Designing a minibinder against a CopG family protein

The target is a ribbon-helix-helix protein of the CopG family from Nitrososphaera, or possibly one domain of it.

Target sequence: MSENDNVSITFRVDSRRVDQLRIIAAEQGMSLNLLVSHILSSYLEWESIAPKAGLAIVQKEVIKAFVNQMGDDELKKTAIKAADSFLETLLLMTGKKDVDSVLFVLRSKFKRSGFTIRSFEETDGRKILVQHDMGNKVSIFFKMYVERLINNAGSPVKIDTTDKSLIIEIPN

Starting binder: SALEEFLRSLSPAQRREYDRLYERVRRARRAVKADPGDEDLWDELFFAADAMVLFLERVFGEDGAEEKEKVRNEIVEKLNND

Backbone model:
Amino acid sequence: MSENDNVSITFRVDSRRVDQLRIIAAEQGMSLNLLVSHILSSYLEWESIAPKAGLAIVQKEVIKAFVNQMGDDELKKTAIKAADSFLETLLLMTGKKDVDSVLFVLRSKFKRSGFTIRSFEETDGRKILVQHDMGNKVSIFFKMYVERLINNAGSPVKIDTTDKSLIIEIPN
Amino acid sequence: SALEEFLRSLSPAQRREYDRLYERVRRARRAVKADPGDEDLWDELFFAADAMVLFLERVFGEDGAEEKEKVRNEIVEKLNND
């Protein structure tokens, strides 16, 4: 939209679908209008382009199963390779690889993957919580992945894991 | 330059693919600079950049990592100056 203003448009939609959307909106504590706006945004920014970019929707349980079959050396190699590829993409995106650029893009990717991500500014640095609920090996994978990213961006990092989450600490 | 040698080594089809990928990244970078709060523009930039990375990986393979890095750095420098 050229003015960043909302517009009203009218569609004829199957009443059963509208009823389902009203229930979902109520469950999420939002208006139907807000829910529909989010659906339209998701389609335009993701669903309309993802198949052309070779992306697929995969159940988290399938990914978890693949990761659980990996040996420790293979898991480490995969995490490092994925991190190095991310840094290549980041350099093409922004022209630089610093901690703020890494974190900005990483947060977007985790959010789109359906993970909960929360950031806290503290006196001695920042703390980032990522909840994925995909098991210990996925936590270990992401720990190695994020360590590689942040270290290559020029900063130390401390990462604690559970079977459901990471706590990432980056000092000032 | 390593980028010039790389481009000369490409088949005509690969060169057309490179030119499309480069232009896509360039346009996406400019779009984000004009409106950095637009999440759709950042997603397009991510996909454009990732497509270029995948292209370079296909052309260089695993054995060409050092030369790929040199070429990638020159592409980034060209984009920074565009």
């Amino acid at each position: 939209m050229s003015e960043n203003d909302n517009v009203s448009i009218t569609f004829r939609v199957d009443s059963r679908r509208v009823d389902q959307l009203r229930i979902i909106a109520a469950e999420q504590g939002m208006s139907l209008n807000l829910l529909v706006s989010h659906i339209l945004s998701s389609y335009l920014e993701w669903e309309s382009i993802a198949p052309k970019a070779g992306l697929a929707i995969v159940q988290k349980e399938v990914i978890k199963a693949f990761v659980n079959q990996m040996g420790d050396d293979e898991l480490k190699k995969t995490a490092i390779k994925a991190a190095d590829s991310f840094l290549e993409t980041l350099l093409l995106m922004t022209g630089k690889k610093d901690v703020d650029s890494v974190l900005f893009v990483l947060r977007s990717k985790f959010k789109r993957s359906g993970f909960t991500i929360r950031s806290f500014e503290e006196t001695d640095g920042r703390k980032i919580l990522v909840q994925h609920d995909m098991g210990n090996k996925v936590s270990i994978f992401f720990k190695m992945y994020v360590e590689r990213l942040i270290n290559n961006a020029g900063s130390p990092v401390k990462i604690d894991t559970t079977d459901k989450s990471l706590i990432i600490e980056i000092p000032n | 330059s390593a980028l010039e040698e790389f481009l000369r080594s490409l088949s005509p089809a690969q060169r057309r693919e490179y030119d499309r990928l480069y232009e896509r990244v360039r346009r996406a970078r400019r779009a984000v600079k004009a409106d950095p709060g637009d999440e759709d523009l950042w997603d397009e930039l991510f996909f454009a950049a990732d497509a270029m990375v995948l292209f370079l990986e296909r052309v260089f393979g695993e054995d060409g990592a050092e030369e790929k890095e040199k070429v990638r750095n020159e592409i980034v420098e060209k984009l920074n100056n565009d």

All the structures and outcomes here are computed predictions, and none comes from an experiment.

1. In the starting design, our first incumbent, Leu45 rests on the target's Met93, while Arg72 forms a salt bridge with target Glu88 and lies against Leu91. What does L45M+R72K do? The modelled interface deteriorates sharply, and the variant cannot be placed reliably on the target. Lysine keeps the charge but lacks arginine's reach and broad guanidinium group, which may matter, though either mutation could be responsible.

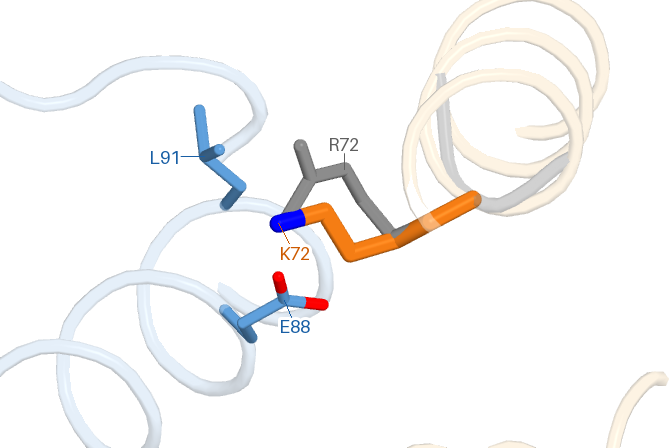
R72K overlaid on the incumbent's pose near target Glu88 and Leu91, with the old side chain gray, the new one orange and target residues blue. In every panel, a dashed line is a polar contact in that particular model; only those that persist from model to model count as bonds in the text.

2. Binder Arg29 hydrogen-bonds to the backbone of target Leu92, and Ala49 sits against target Thr89, Leu92 and Met93. How does R29M+A49V fare? Again the modelled interface deteriorates severely, leaving no trustworthy pose. Methionine's side chain cannot donate that hydrogen bond, and valine may crowd a space that fits alanine.

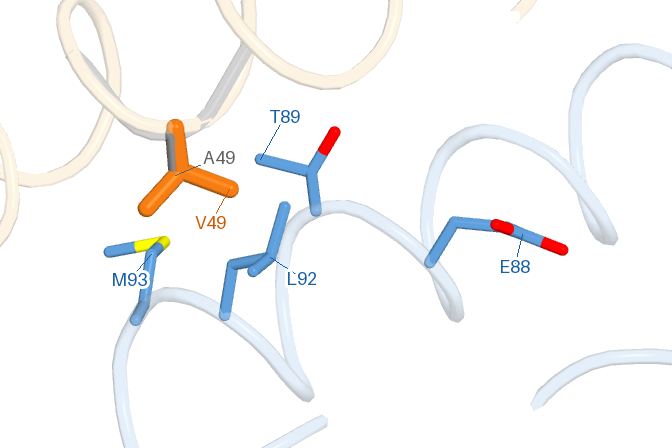
A49V overlaid on the incumbent's pose, with target Glu88, Thr89, Leu92 and Met93.

3. What follows from W42M+V76E, given that Trp42 covers target Met93 and Phe104, and Val76 meets target Leu91 and Leu92? The modelled interface deteriorates. Met42 keeps only Phe104, and Glu76 touches Leu91 and Gly95 but leaves Leu92. A smaller side chain and a charged one probably both cover this nonpolar surface less well.

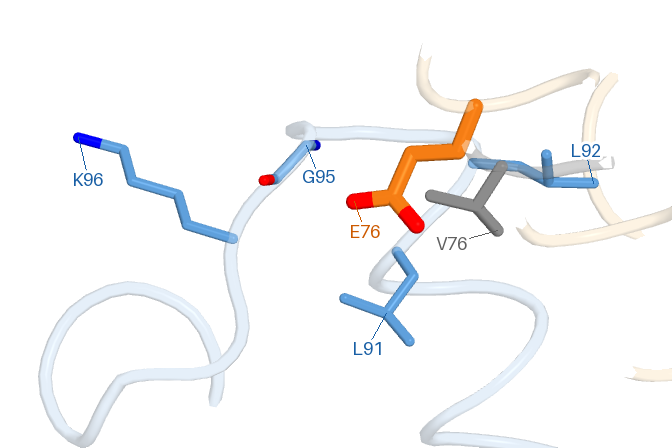
V76E with target Leu91, Leu92, Gly95 and Lys96.

4. Binder Leu45 contacts target Met93, Phe46 lies on target Thr89, Met93 and Lys109, and the binder's loop residue Asp63 has no lasting partner. What happens with L45K+F46M+D63F? A steep deterioration leaves the modelled interface without a dependable pose. Placing a charge against Met93 is a plausible cause, although no mutation is isolated.

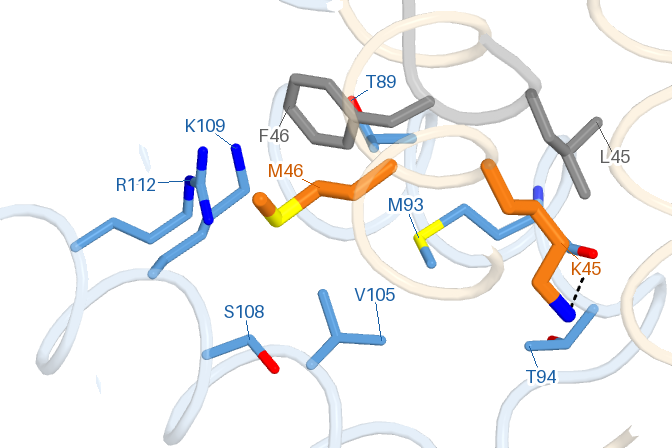
F46M and L45K, with target residues including Thr89, Met93 and Lys109.

5. Binder Phe47 leans on target Trp46, Ile49 and Leu55, while Asn80 grazes target Gly95. What is the effect of F47E+N80Y? The modelled interface is essentially unchanged, so the incumbent stays. Glu47 forms a salt bridge with target Lys109, and Tyr80 finds no regular partner. The new charge pair may offset the lost packing, or the ring may have contributed little.

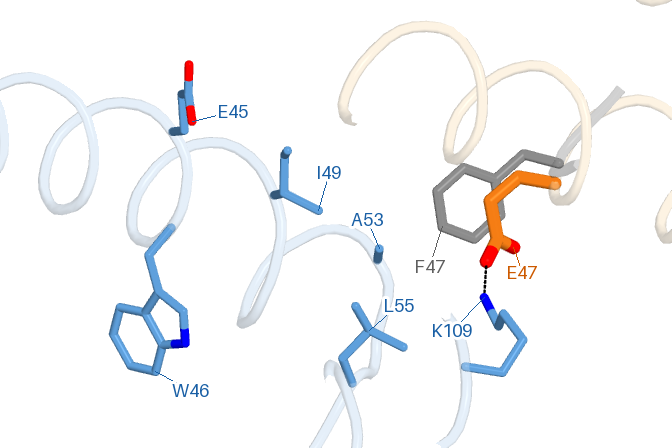
F47E with target residues including Trp46, Ile49, Leu55 and Lys109.

6. Binder Asp50 hydrogen-bonds to target Thr89, and Lys68 makes no consistent contact. Where does D50S+K68H lead? The modelled interface improves, and this variant becomes the incumbent. Ser50 only brushes Thr89, but His68 lies against target Glu88 and hydrogen-bonds to it. Binder Arg29 also gains a bond to the target's Met93 backbone, and binder Asp43 pairs with target Lys109. The added bonds may help, as may removing an acid from the edge of a nonpolar patch.

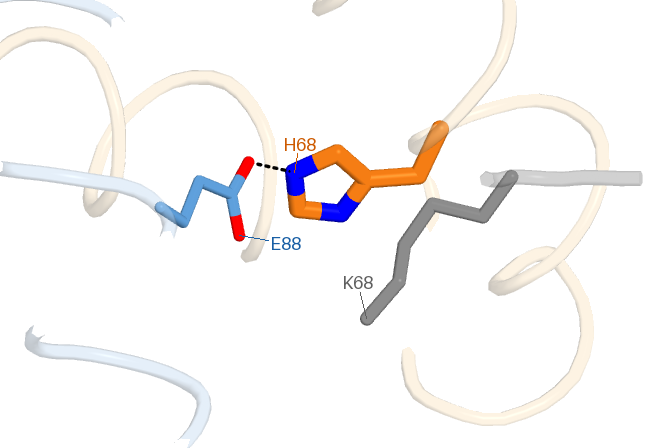
K68H beside target Glu88.

7. In this incumbent, Glu39 pairs with target Lys111, and Phe46 nestles among target Phe86, Thr89, Met93, Val105 and Lys109. What comes of E39A+F46Q? The modelled interface deteriorates. Ala39 cannot form the salt bridge, Gln46 retains only Met93, and binder Asp43 loses Lys109. A polar amide seems a poor substitute for a ring in this largely hydrophobic pocket, though the lost charge pairs may count too.

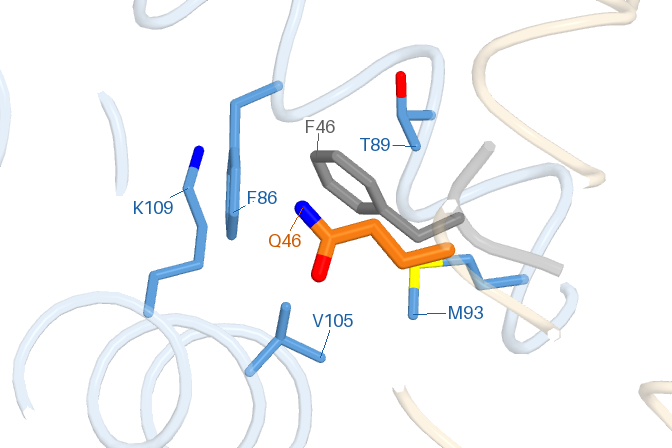
F46Q with target Phe86, Thr89, Met93, Val105 and Lys109.

8. Binder Val53 touches target Glu88, and Leu54 touches target Ala53. How does the model respond to V53I+L54A? Its interface deteriorates, although Ile53 adds a contact with target Leu92 and Ala54 still meets the same alanine. Binder Arg29 loses a bond to the target's Leu91 backbone, and Asp43 trades target Lys109 for Ser108. The altered bulk may shift how the helix sits, but the local contacts give no clear explanation.

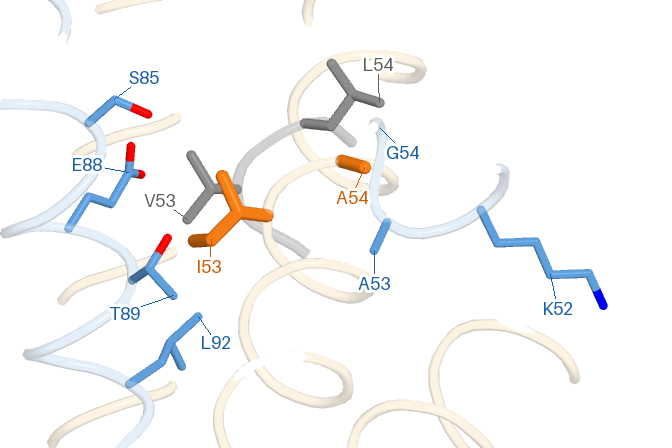
V53I and L54A, with target residues including Ala53, Glu88 and Leu92.

9. Binder Trp42 spans target Met93, Thr94 and Phe104, and Arg72 pairs with target Glu88. What does W42E+R72E bring? The modelled interface deteriorates heavily. Glu42 keeps Phe104 and hydrogen-bonds to target Ser108 but leaves Met93 and Thr94, while Glu72 faces the like charge of Glu88. Binder Arg29 also loses its bonds to Leu91 and Met93. Repulsion and lost hydrophobic cover probably compound each other.

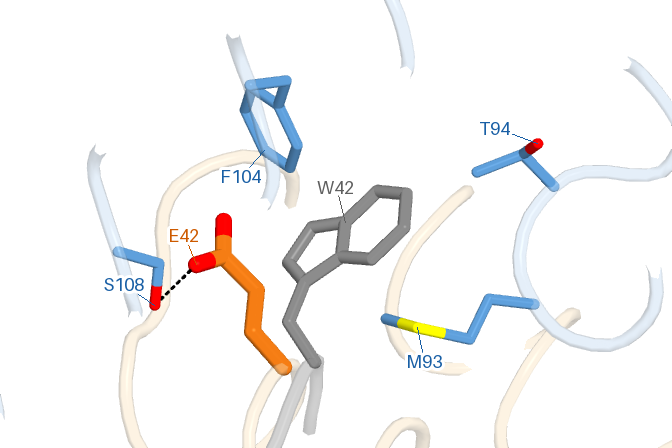
W42E with target Met93, Thr94, Phe104 and Ser108.

10. Binder Asp40 forms a salt bridge with target Arg112 but also lies near the target's acidic Glu45, and Asn80 skims target Gly95. What is the result of D40W+N80D? The modelled interface improves, giving a new incumbent. Trp40 makes only glancing contact with target Gln28, and Asp80 still skims Gly95. These contacts explain little, though relief of the repulsion from Glu45 may contribute.

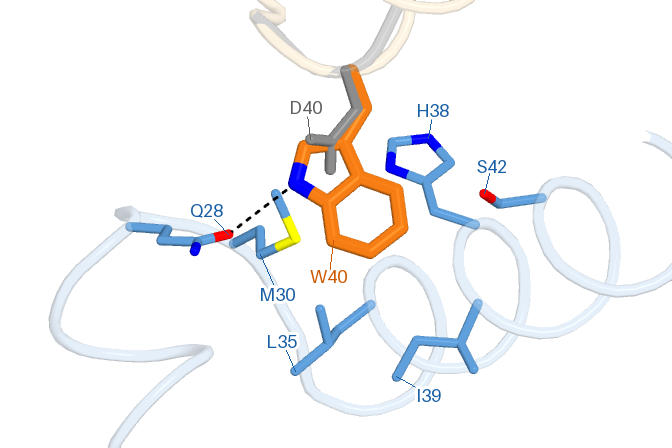
D40W, with the previous binder overlaid on the new pose, near target Gln28, Met30, Leu35 and His38.

11. Binder Arg72 holds target Glu88 and Leu91, while Ile75 and Leu79 just reach target Leu92. How does R72K+I75F+L79F turn out? The modelled interface deteriorates drastically, and no reliable pose emerges. The added rings may be too bulky, but both variants carrying Lys72 have lost their pose, suggesting that positive charge alone is insufficient there.

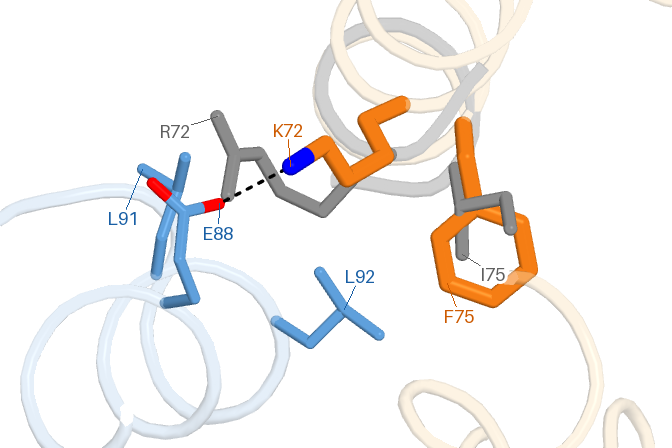
R72K and I75F with target Glu88, Leu91 and Leu92.

12. Binder Val25 lightly contacts target Leu92, and Arg29 bonds to the backbone of target Leu91, Leu92 and Met93. What does V25T+R29T do? The modelled interface deteriorates. Thr25 keeps its light contact, but Thr29 scarcely reaches Met93 and makes none of those bonds. Arginine probably suits this spot because it is long enough to offer its donors to the carbonyls at the end of a target helix.

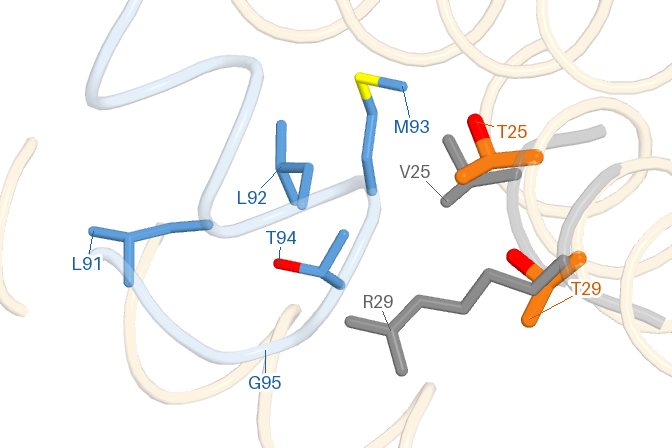
R29T and V25T beside the target stretch from Leu91 to Gly95.

13. Binder Glu44 has no stable partner, and Phe46 occupies the pocket of target Phe86, Thr89, Met93, Val105 and Lys109. What follows from E44R+F46L? The modelled interface deteriorates. Arg44 gains a salt bridge with target Glu45, but Leu46 reaches only Met93 and Lys109. Being hydrophobic is apparently not enough at position 46, where the ring's size and shape seem to matter.

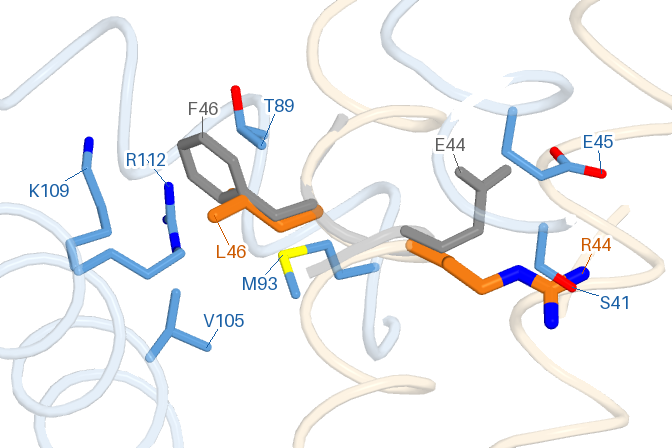
F46L and E44R, with target residues including Glu45, Met93 and Lys109.

14. Binder Ala13 has no regular contact, Phe47 rests on target Trp46 and Leu55, and Leu56 grazes target Glu88. What happens with A13E+F47E+L56F? The modelled interface improves, and the variant takes over as incumbent. Glu13 and Phe56 have no steady target partners, Glu47 hardly meets Leu55, and binder His68 loses its hydrogen bond to Glu88. The contacts do not explain the gain, but together with variant 5 it suggests that Phe47 is dispensable.

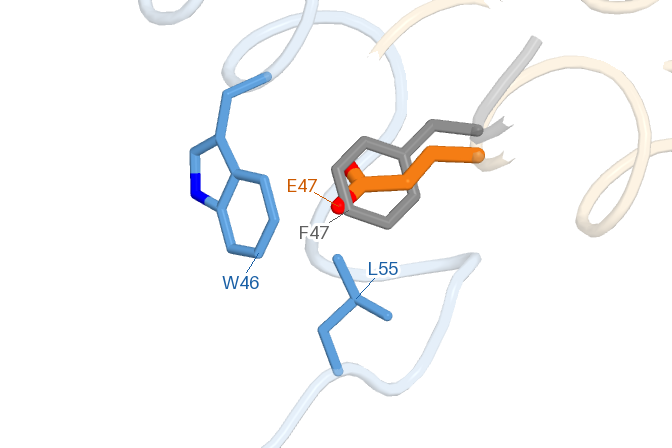
F47E with target Trp46 and Leu55.

15. Binder Arg24 pairs with target Glu45 and lies on Ile49, Asp38 hydrogen-bonds to target His38, and Phe46 still fills its pocket. How does R24M+D38N+F46M fare? The modelled interface deteriorates. Met24 touches Glu45 without a salt bridge, and Asn38 only brushes His38. Met46 meets target Met93, Ser108, Lys109 and Arg112 but, like glutamine and leucine before it, misses Phe86, Thr89 and Val105. Any of these losses could contribute.

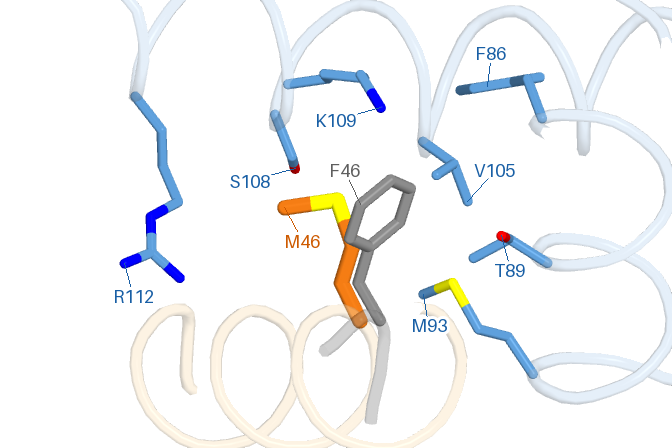
F46M with target residues including Phe86, Met93, Val105 and Arg112.

16. Binder Glu39, at the start of the third helix, pairs with target Lys111, and Leu79 skims target Leu92. What comes of E39P+L79I? The modelled interface deteriorates. Neither new residue keeps a steady contact, and the neighboring Asp38 loses its hydrogen bond to target His38. As with Ala39, the missing salt bridge is a likely cost, and proline may also reshape the adjoining loop.

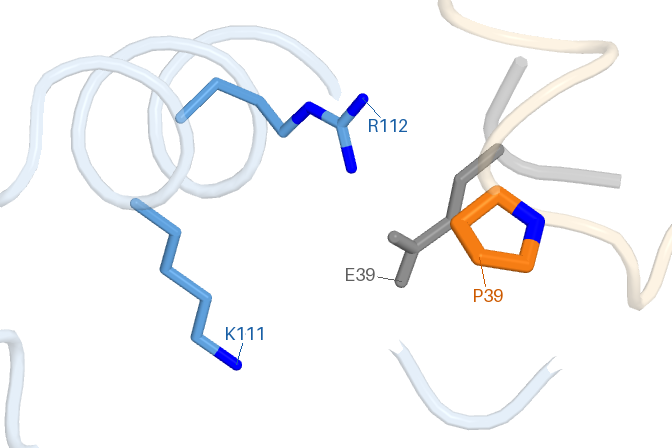
E39P with target Lys111 and Arg112.

The best design overall is variant 14, which carries A13E+D40W+F47E+D50S+L56F+K68H+N80D. Its modelled interface is greatly improved over the start and is predicted with confidence.

Final binder: SALEEFLRSLSPEQRREYDRLYERVRRARRAVKADPGDEWLWDELFEAASAMVLFFERVFGEDGAEEHEKVRNEIVEKLDND

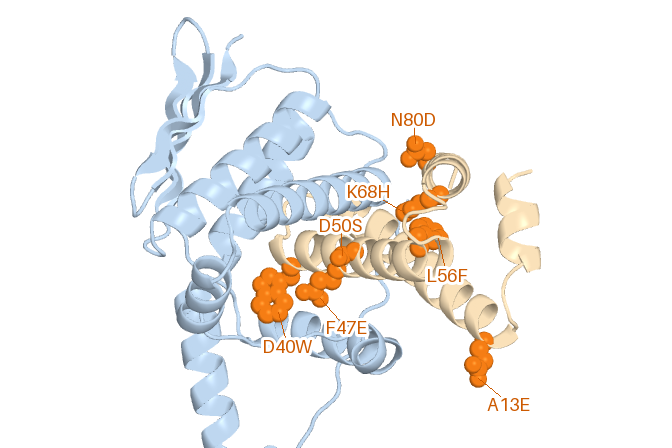
The whole final complex, with the target pale blue, the binder pale orange and side chains that differ from the start as orange spheres.

Because mutations always came in groups, individual roles remain inferences. The predictions favor a hydrophobic center built on the binder's third helix: Phe46 in the pocket by target Phe86 and Val105, Trp42 over Met93 and Phe104, Leu45 on Met93, and a small Ala49 against Thr89. Binder Met52, Val53 and Val76 extend this cover along target Glu88 to Leu92. In the final model, Trp40 also settles onto target Met30, Leu35 and His38.

Around that center, the predictions favor arginine at binder position 29 for the target's Leu91 to Met93 backbone, at 72 for Glu88, and at 24 and 27 for Glu45. Acids suit binder positions 38, 39 and 43, facing target His38, Lys111 and Arg112 respectively. The predictions argue against smaller or polar replacements for Trp42 and Phe46, charges at 45 or 76, extra bulk at 49, and giving up Arg29 or Arg72, even for lysine at 72.